User: The target is a HicB-like antitoxin domain-containing protein: MRYAVVIEKAEGNYSAYVPDLPGCVATGETVAAVEAEIREAIRFHIDGLKDDGLPAPAPTSLAVSIET
The starting antibody Fv is: VH: EVQLLESGGGLVQPGGSLRLSCAASGFTLINYKTSWVRQAPGKGLEWVSSIIGPPDYTYYADSVKGRFTISRDNSKNTLYLQMNSLRAEDTAVYYCARGKSYRSRDRNLLVVWGQGTTVTVSS VL: QAVLTQPASLSASPGASASLTCTLRSGIRVSRRSIYWYQQKPGSPPQYLLRYGSDSDKQQGSGVPSRFSGSKDASANAGILLISGLQSEDEADYYCMIARTFGAVFGGGTKLTVL

Structure prediction before any mutation:
């Protein structure tokens, strides 16, 4: 499955969240670091849902960049 | 120097309302999952509620869903618990707590604890 | 059935070892869960001790002595907190916890007495 990820620049680091997985978040000092952290966070989040007997939400979101 | 300080506890009648505050110092609340945990007199620990974000996601124990609301004011670096429709079984010391790191596994860890504030619900 | 079950009390002598168990409810596999441990002394908030997932996936709390260690007993479906070289200051209540996706669950706690 492929989930859209939004990465935001924060003061001194980056944060990431997954629109289709509420509560799946991560932070990192660089974009590459936060991308690695959110990849693991998604796996743990989905495994946690399975262990709790809950279905994983289907990915329905896309993230795009629009030139303006 | 990382500290959490709860306040707002007191005596309230059943059906009443109370708002707890947790002032954070030495760190920025928005960067951590923060939680309320309570302990009834002579009893064990019970997780009550957590908030994580951005964007904000809130979670509640079944025993408090629909009655309690967790929130935070990032400009004041303060966590809140609004408690409505209070019952005798809500009588407890209420602690706020914070995780050690922002990795997903560690966000559920409760490393920093406040001193607690006592809520007594009595008719 | 409680999600996490701990014996209410345990006694041990100074210098001995204590083994505190945290048994997961049927349907929740200890092999799939990290077990978090907290110590609480009277009149004080809980303090984090350690997390045990496996020998390669564990964490000791800051300032927590190495005589505190975690393990699992898969056949008993239980997490274990081992305290070796018991000292009088180890007399306290001990809670286990597991994380859920949207919350956490604590055991009922074990009162450890050091005699």
């Amino acid at each position: 499955m492929r989930y859209a990820v939004v990465i935001e620049k924060a003061e001194g680091n980056y944060s990431a969240y997954v629109p289709d997985l509420p509560g799946c978040v991560a932070t990192g000092e660089t974009v590459a670091a936060v991308e690695a952290e959110i990849r693991e966070a998604i796996r743990f989040h989905i495994d946690g849902l399975k262990d709790d007997g809950l279905p994983a939400p289907a990915p329905t979101s896309l993230a795009v960049s629009i030139e303006t | 120097e990382v500290q959490l300080l709860e306040s707002g506890g007191g005596l309230v009648q059943p059906g009443g309302s109370l708002r707890l505050s947790c002032a954070a110092s030495g760190f920025t609340l928005i960067n951590y999952k923060t939680s309320w945990v309570r302990q009834a007199p002579g009893k064990g620990l019970e997780w009550v509620s957590s908030i994580i974000g951005p964007p904000d996601y809130t979670y509640y124990a079944d025993s408090v869903k629909g009655r309690f609301t967790i929130s935070r004011d990032n400009s004041k670096n303060t966590l809140y618990l609004q408690m409505n429709s209070l019952r005798a079984e809500d009588t407890a010391v209420y602690y706020c707590a914070r995780g050690k790191s922002y990795r997903s596994r560690d966000r559920n860890l409760l490393v920093v604890w406040g001193q607690g504030t006592t809520v007594t619900v009595s008719s | 059935q409680a999600v996490l079950t701990q014996p209410a009390s345990l006694s041990a002598s100074p210098g001995a070892s204590a083994s505190l168990t945290c048994t997961l409810r049927s349907g929740i596999r200890v092999s799939r869960r990290s077990i978090y441990w907290y110590q609480q002394k009277p009149g004080s908030p809980p303090q984090y001790l350690l997390r045990y997932g496996s020998d390669s996936d564990k964490q000791q709390g800051s300032g927590v002595p190495s005589r505190f260690s975690g393990s699992k007993d898969a056949s008993a479906n239980a997490g274990i907190l081992l305290i070796s070289g018991l000292q009088s200051e180890d007399e306290a209540d001990y809670y286990c916890m597991i994380a859920r996706t949207f919350g956490a669950v604590f055991g009922g706690g074990t009162k450890l007495t050091v005699l």
Where do they meet?

Advisor: VH covers the target's strand residues Y17, V25 and T27, its P22–G23 loop, and helical E37, A41 and F44. VL meets target G48, L49, D51, D52 and L54. Numbering is sequential along each chain, and binder residues are marked VH or VL. All structures and outcomes here are computed rather than measured.

User: VH I52 rests on target V25, and VL T101 hydrogen-bonds to target G48, L49 and D52. Is VH I52->L + VL T101->R a gain-of-affinity change?

Advisor: No, predicted affinity falls sharply, and no reliable pose emerges. Arginine may be too long for threonine's snug site, though either mutation could be responsible.

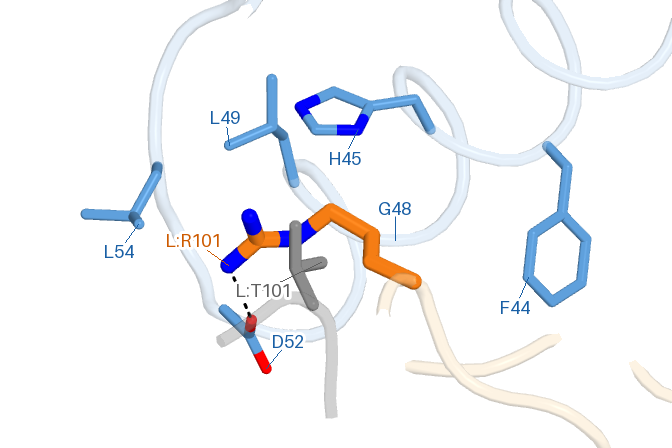
VL T101->R, with the old side chain gray, the new one orange, and target residues including G48, L49 and D52 blue. The close-ups each come from a single predicted structure, whose polar contacts are dashed; the text follows the consensus of the predictions, so the two can differ.

User: VH P55 lies against target Y17. Explain what VH P55->A does to binding.

Advisor: It impairs predicted binding. Alanine makes no lasting contact, suggesting that proline's ring supplies useful packing against the tyrosine.

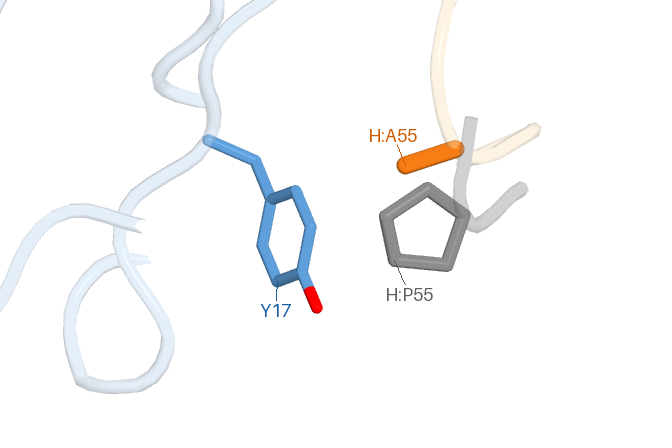
VH P55->A beside target Y17.

User: VH Y57 covers target P22, G23 and V25. What would you anticipate from VH Y57->L?

Advisor: A steep decline in modelled binding, with no dependable pose. Leucine probably cannot match the broad ring's fit against this loop.

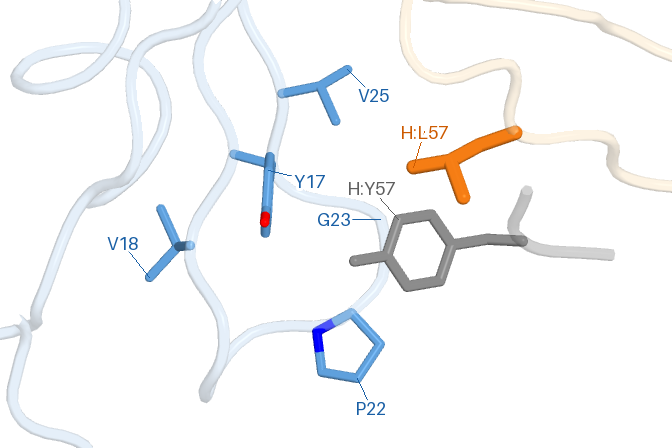
VH Y57->L with target P22, G23 and V25.

User: VL R100 leans on target D52. Does VL R100->L represent an improvement?

Advisor: Yes, a predicted improvement, and this design becomes the incumbent. Leucine still packs against D52. Arginine has no salt bridge there, so a shorter, uncharged side chain may provide the same packing at less cost.

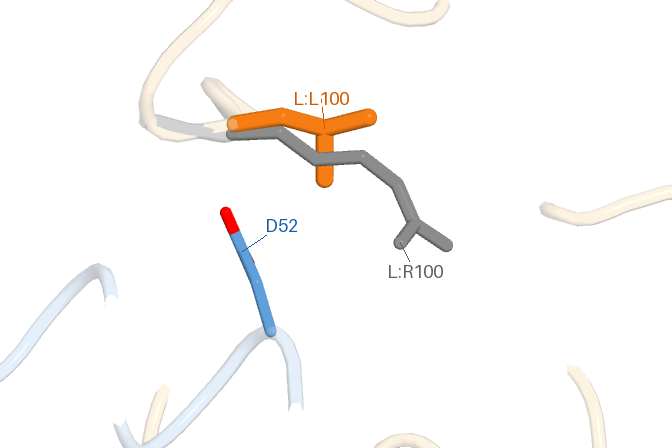
VL R100->L beside target D52.

User: VH N108 has no stable target contact, while VL F102 touches target L49 and L54. I only have budget for improvements. Does VH N108->I + VL F102->V qualify?

Advisor: It doesn't; predicted binding goes down. Neither new residue engages the target, and VH S104 loses its contact with target F44. Lost hydrophobic packing is a plausible cause, although the mutations aren't separated.

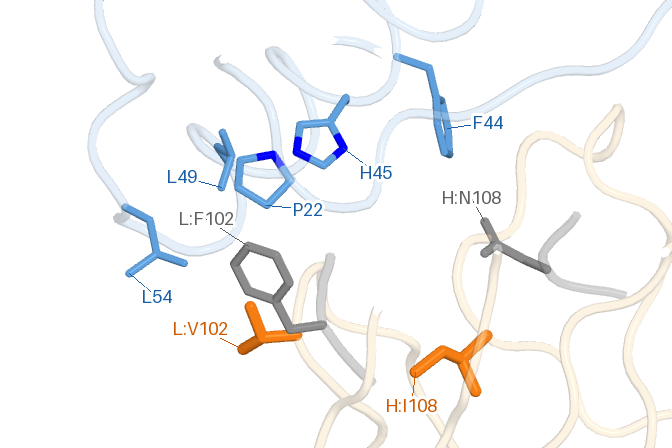
VH N108->I + VL F102->V with target F44, L49 and L54.

User: VH Y57 sits on target P22, G23 and V25, and VL L100 on target D52. Does VH Y57->I + VL L100->D gain affinity?

Advisor: No, computed affinity drops heavily, and the pose is uncertain. Removing the ring and placing a negative charge beside D52 could both contribute.

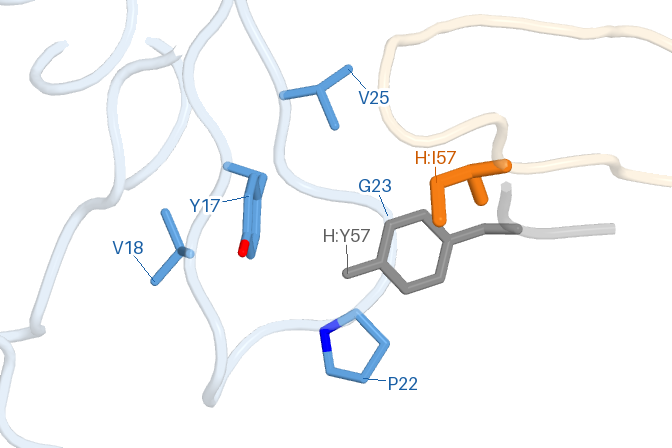
VH Y57->I with target P22, G23 and V25.

User: VH P55 contacts target Y17, and VH Y59 grazes target P22 and G23. Explain the effect of VH P55->E + VH Y59->K.

Advisor: It greatly impairs predicted binding. Glutamate keeps the Y17 contact and hydrogen-bonds to the G23 backbone, but lysine finds no steady partner. VH Y57 leaves target V25, and VH R103 loses its salt bridge to target E37, which suggests a wider disturbance.

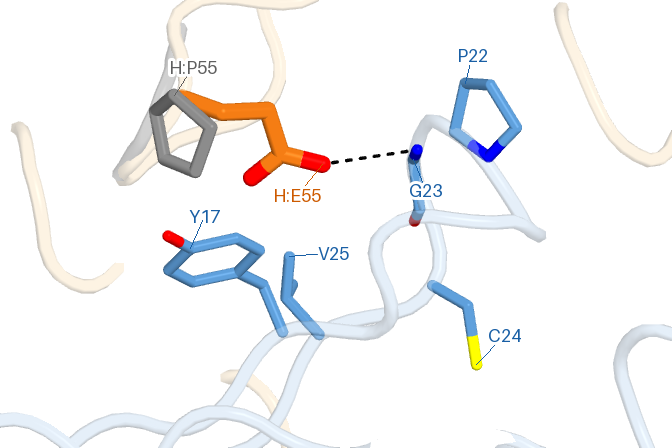
VH P55->E with target Y17 and G23.

User: In the incumbent, VH S104 meets target F44, and VL F102 meets target L49 and L54. What would you expect from VH S104->D + VL F102->V?

Advisor: A large predicted decline, without a trustworthy pose. A carboxylate beside the hydrophobic F44 may compound the loss of the binder's phenyl ring.

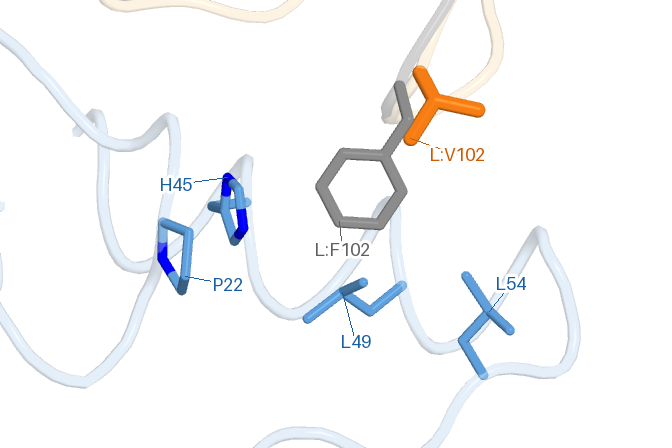
VL F102->V with target H45, L49 and L54.

User: VH G53 brushes target V25, and VH R107 skims target G23, C24, V25 and H45. Is VH G53->D + VH R107->M an improvement?

Advisor: No, a major regression in modelled binding. Aspartate only brushes V25, methionine holds no contact, and VH Y57 slips off V25. Such modest contact changes don't fully explain the drop.

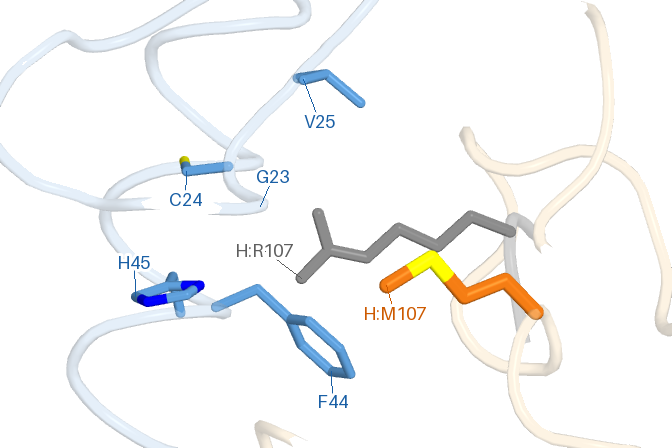
VH R107->M with target G23, C24, V25 and H45.

User: VL R33 hydrogen-bonds to target D51's backbone and forms a salt bridge with target D52, which VL L100 also touches. Does VL R33->Y + VL L100->H earn a place in my budget?

Advisor: It doesn't; predicted binding goes far down, and the complex cannot be placed reliably. Losing a positive charge at this acidic patch is a likely contributor.

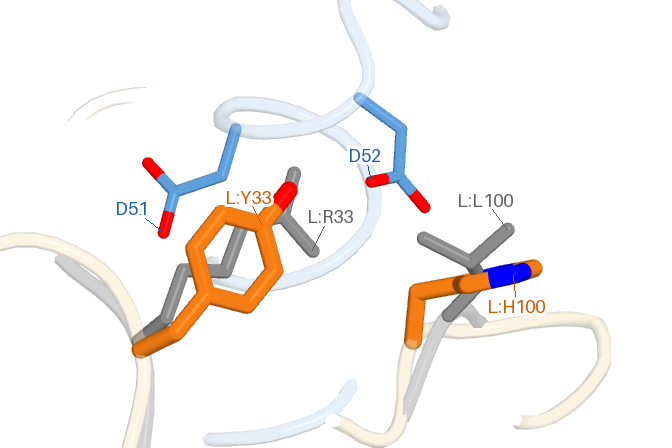
VL R33->Y + VL L100->H with target D51 and D52.

User: VH Y59 lightly touches target P22 and G23, and VH S104 rests on target F44. Is VH Y59->T + VH S104->A a gain-of-affinity change?

Advisor: Yes, predicted affinity improves, and both join VL R100->L in the incumbent. Threonine has no steady contact, while alanine nestles against target A41 and F44. VL F102 gains target H45, though VH Y57 loses target V25. A small nonpolar group plausibly suits this helix face, but neither mutation can be credited alone.

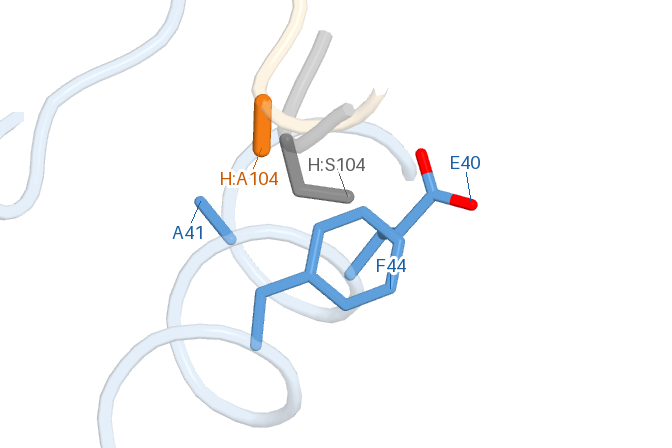
VH S104->A with target E40, A41 and F44.

User: VL R33 holds target D51 by packing and a backbone hydrogen bond, and target D52 by a salt bridge. Explain what VL R33->N does.

Advisor: It severely impairs computed binding. Asparagine keeps none of those contacts. VH R107 also loses its hydrogen bond to target V25, and VL T101 its packing against target H45. Arginine's reach and charge appear to anchor this region.

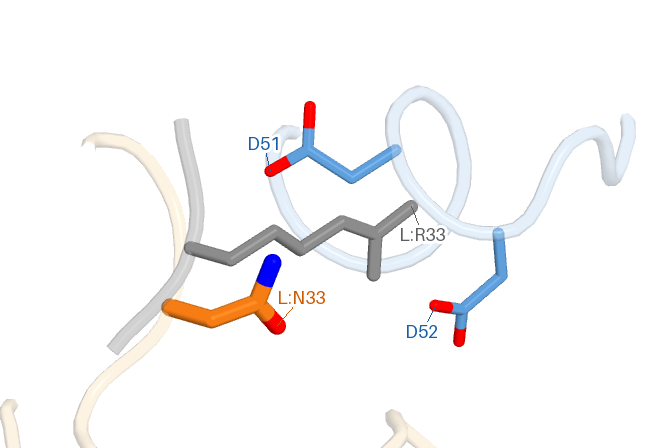
VL R33->N with target D51 and D52.

User: VL F102 now contacts target H45, L49 and L54. What would you anticipate from VL F102->L?

Advisor: A decline in predicted binding. Leucine retains only L54, so hydrophobicity alone seems insufficient without the ring's breadth.

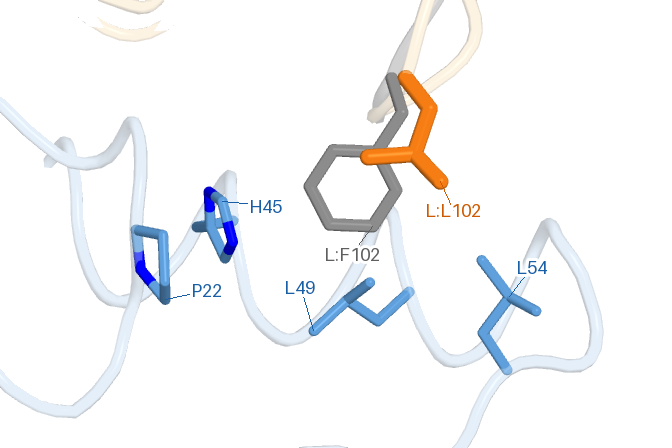
VL F102->L with target H45, L49 and L54.

User: VH I52 touches target V25, and VH Y57 covers target P22 and G23. Does VH I52->F + VH Y57->D improve binding?

Advisor: No, it is a predicted regression. Phenylalanine keeps V25 and VH Y102 gains target E37, but aspartate touches only G23. Uncovering P22 may be the cost, though the paired change leaves that unsettled.

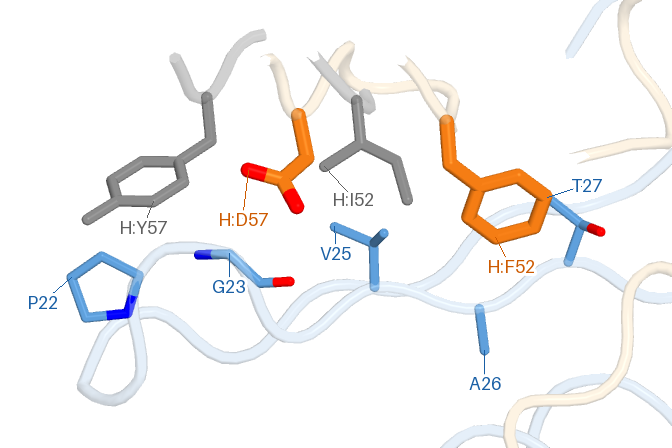
VH I52->F + VH Y57->D with target P22, G23 and V25.

User: VL T101 packs against target H45 and L49 and hydrogen-bonds to target G48, L49 and D52. If I fund only improvements, does VL T101->I qualify?

Advisor: It doesn't; predicted binding is about flat, so the incumbent stays. Isoleucine packs against all four residues but keeps only the backbone hydrogen bond to D52. Added packing may offset the lost polar bonds.

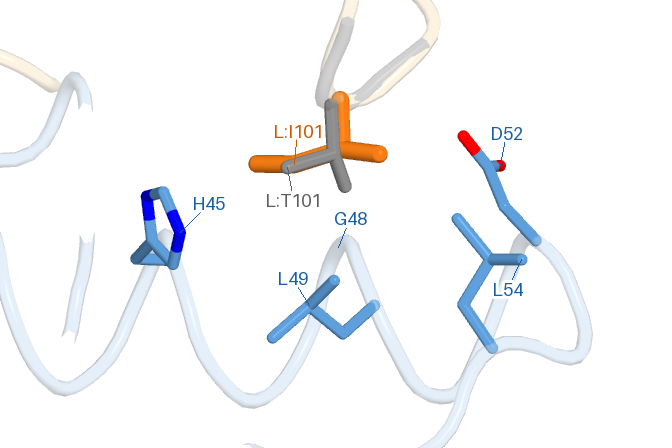
VL T101->I with target H45, G48, L49 and D52.

User: VH Y102 lies along target V25, A26 and T27, and VH R103 forms a salt bridge with target E37. Is VH Y102->L + VH R103->S a gain-of-affinity change?

Advisor: Yes, predicted affinity improves, making this the incumbent. Leucine keeps all three strand contacts, serine only grazes E37, and VH A104 gains target E40. Smaller side chains may let the loop settle closer despite the lost salt bridge, but their separate effects are unknown.

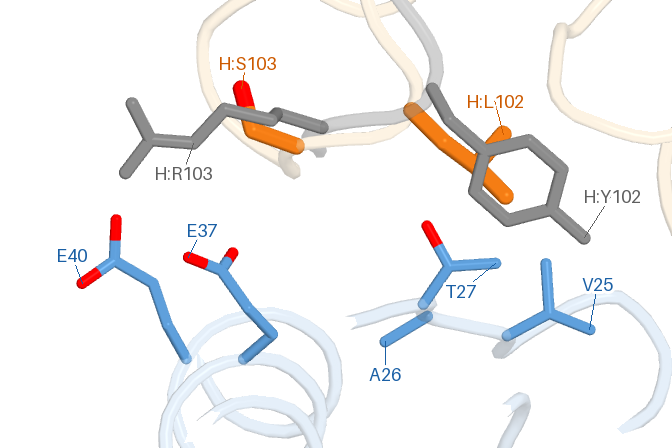
VH Y102->L + VH R103->S with target V25, A26, T27, E37 and E40.

User: Which design is best overall?

Advisor: The one carrying VH Y59->T + VH Y102->L + VH R103->S + VH S104->A + VL R100->L. It is predicted to bind far better than the start, with a confidently modelled interface.
Its sequence is: VH: EVQLLESGGGLVQPGGSLRLSCAASGFTLINYKTSWVRQAPGKGLEWVSSIIGPPDYTTYADSVKGRFTISRDNSKNTLYLQMNSLRAEDTAVYYCARGKSLSARDRNLLVVWGQGTTVTVSS VL: QAVLTQPASLSASPGASASLTCTLRSGIRVSRRSIYWYQQKPGSPPQYLLRYGSDSDKQQGSGVPSRFSGSKDASANAGILLISGLQSEDEADYYCMIALTFGAVFGGGTKLTVL

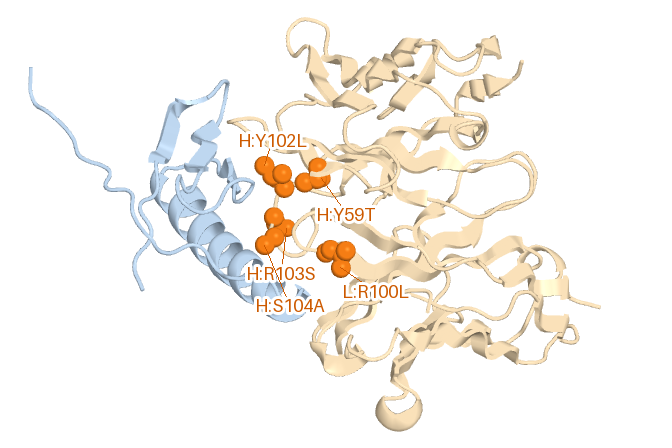
The whole final complex, with the target pale blue, the binder pale orange, and side chains that differ from the start as orange spheres.

User: What does this target want from a binder?

Advisor: The predictions favor a long, positive side chain at VL R33 for target D51 and D52, an aromatic ring at VL F102 across target H45, L49 and L54, another at VH Y57 over target P22 and G23, and VH P55 against target Y17. Leucine is preferred to arginine at VL 100, while VL 101 accepts threonine or isoleucine.

On evidence from paired mutations, they also favor a compact VH L102, S103 and A104 stretch between the target's strand and helix, together with VH T59. They disfavor shrinking the two aromatic anchors, replacing that proline or removing VL R33 and, less certainly, placing acidic residues beside target D52 or F44.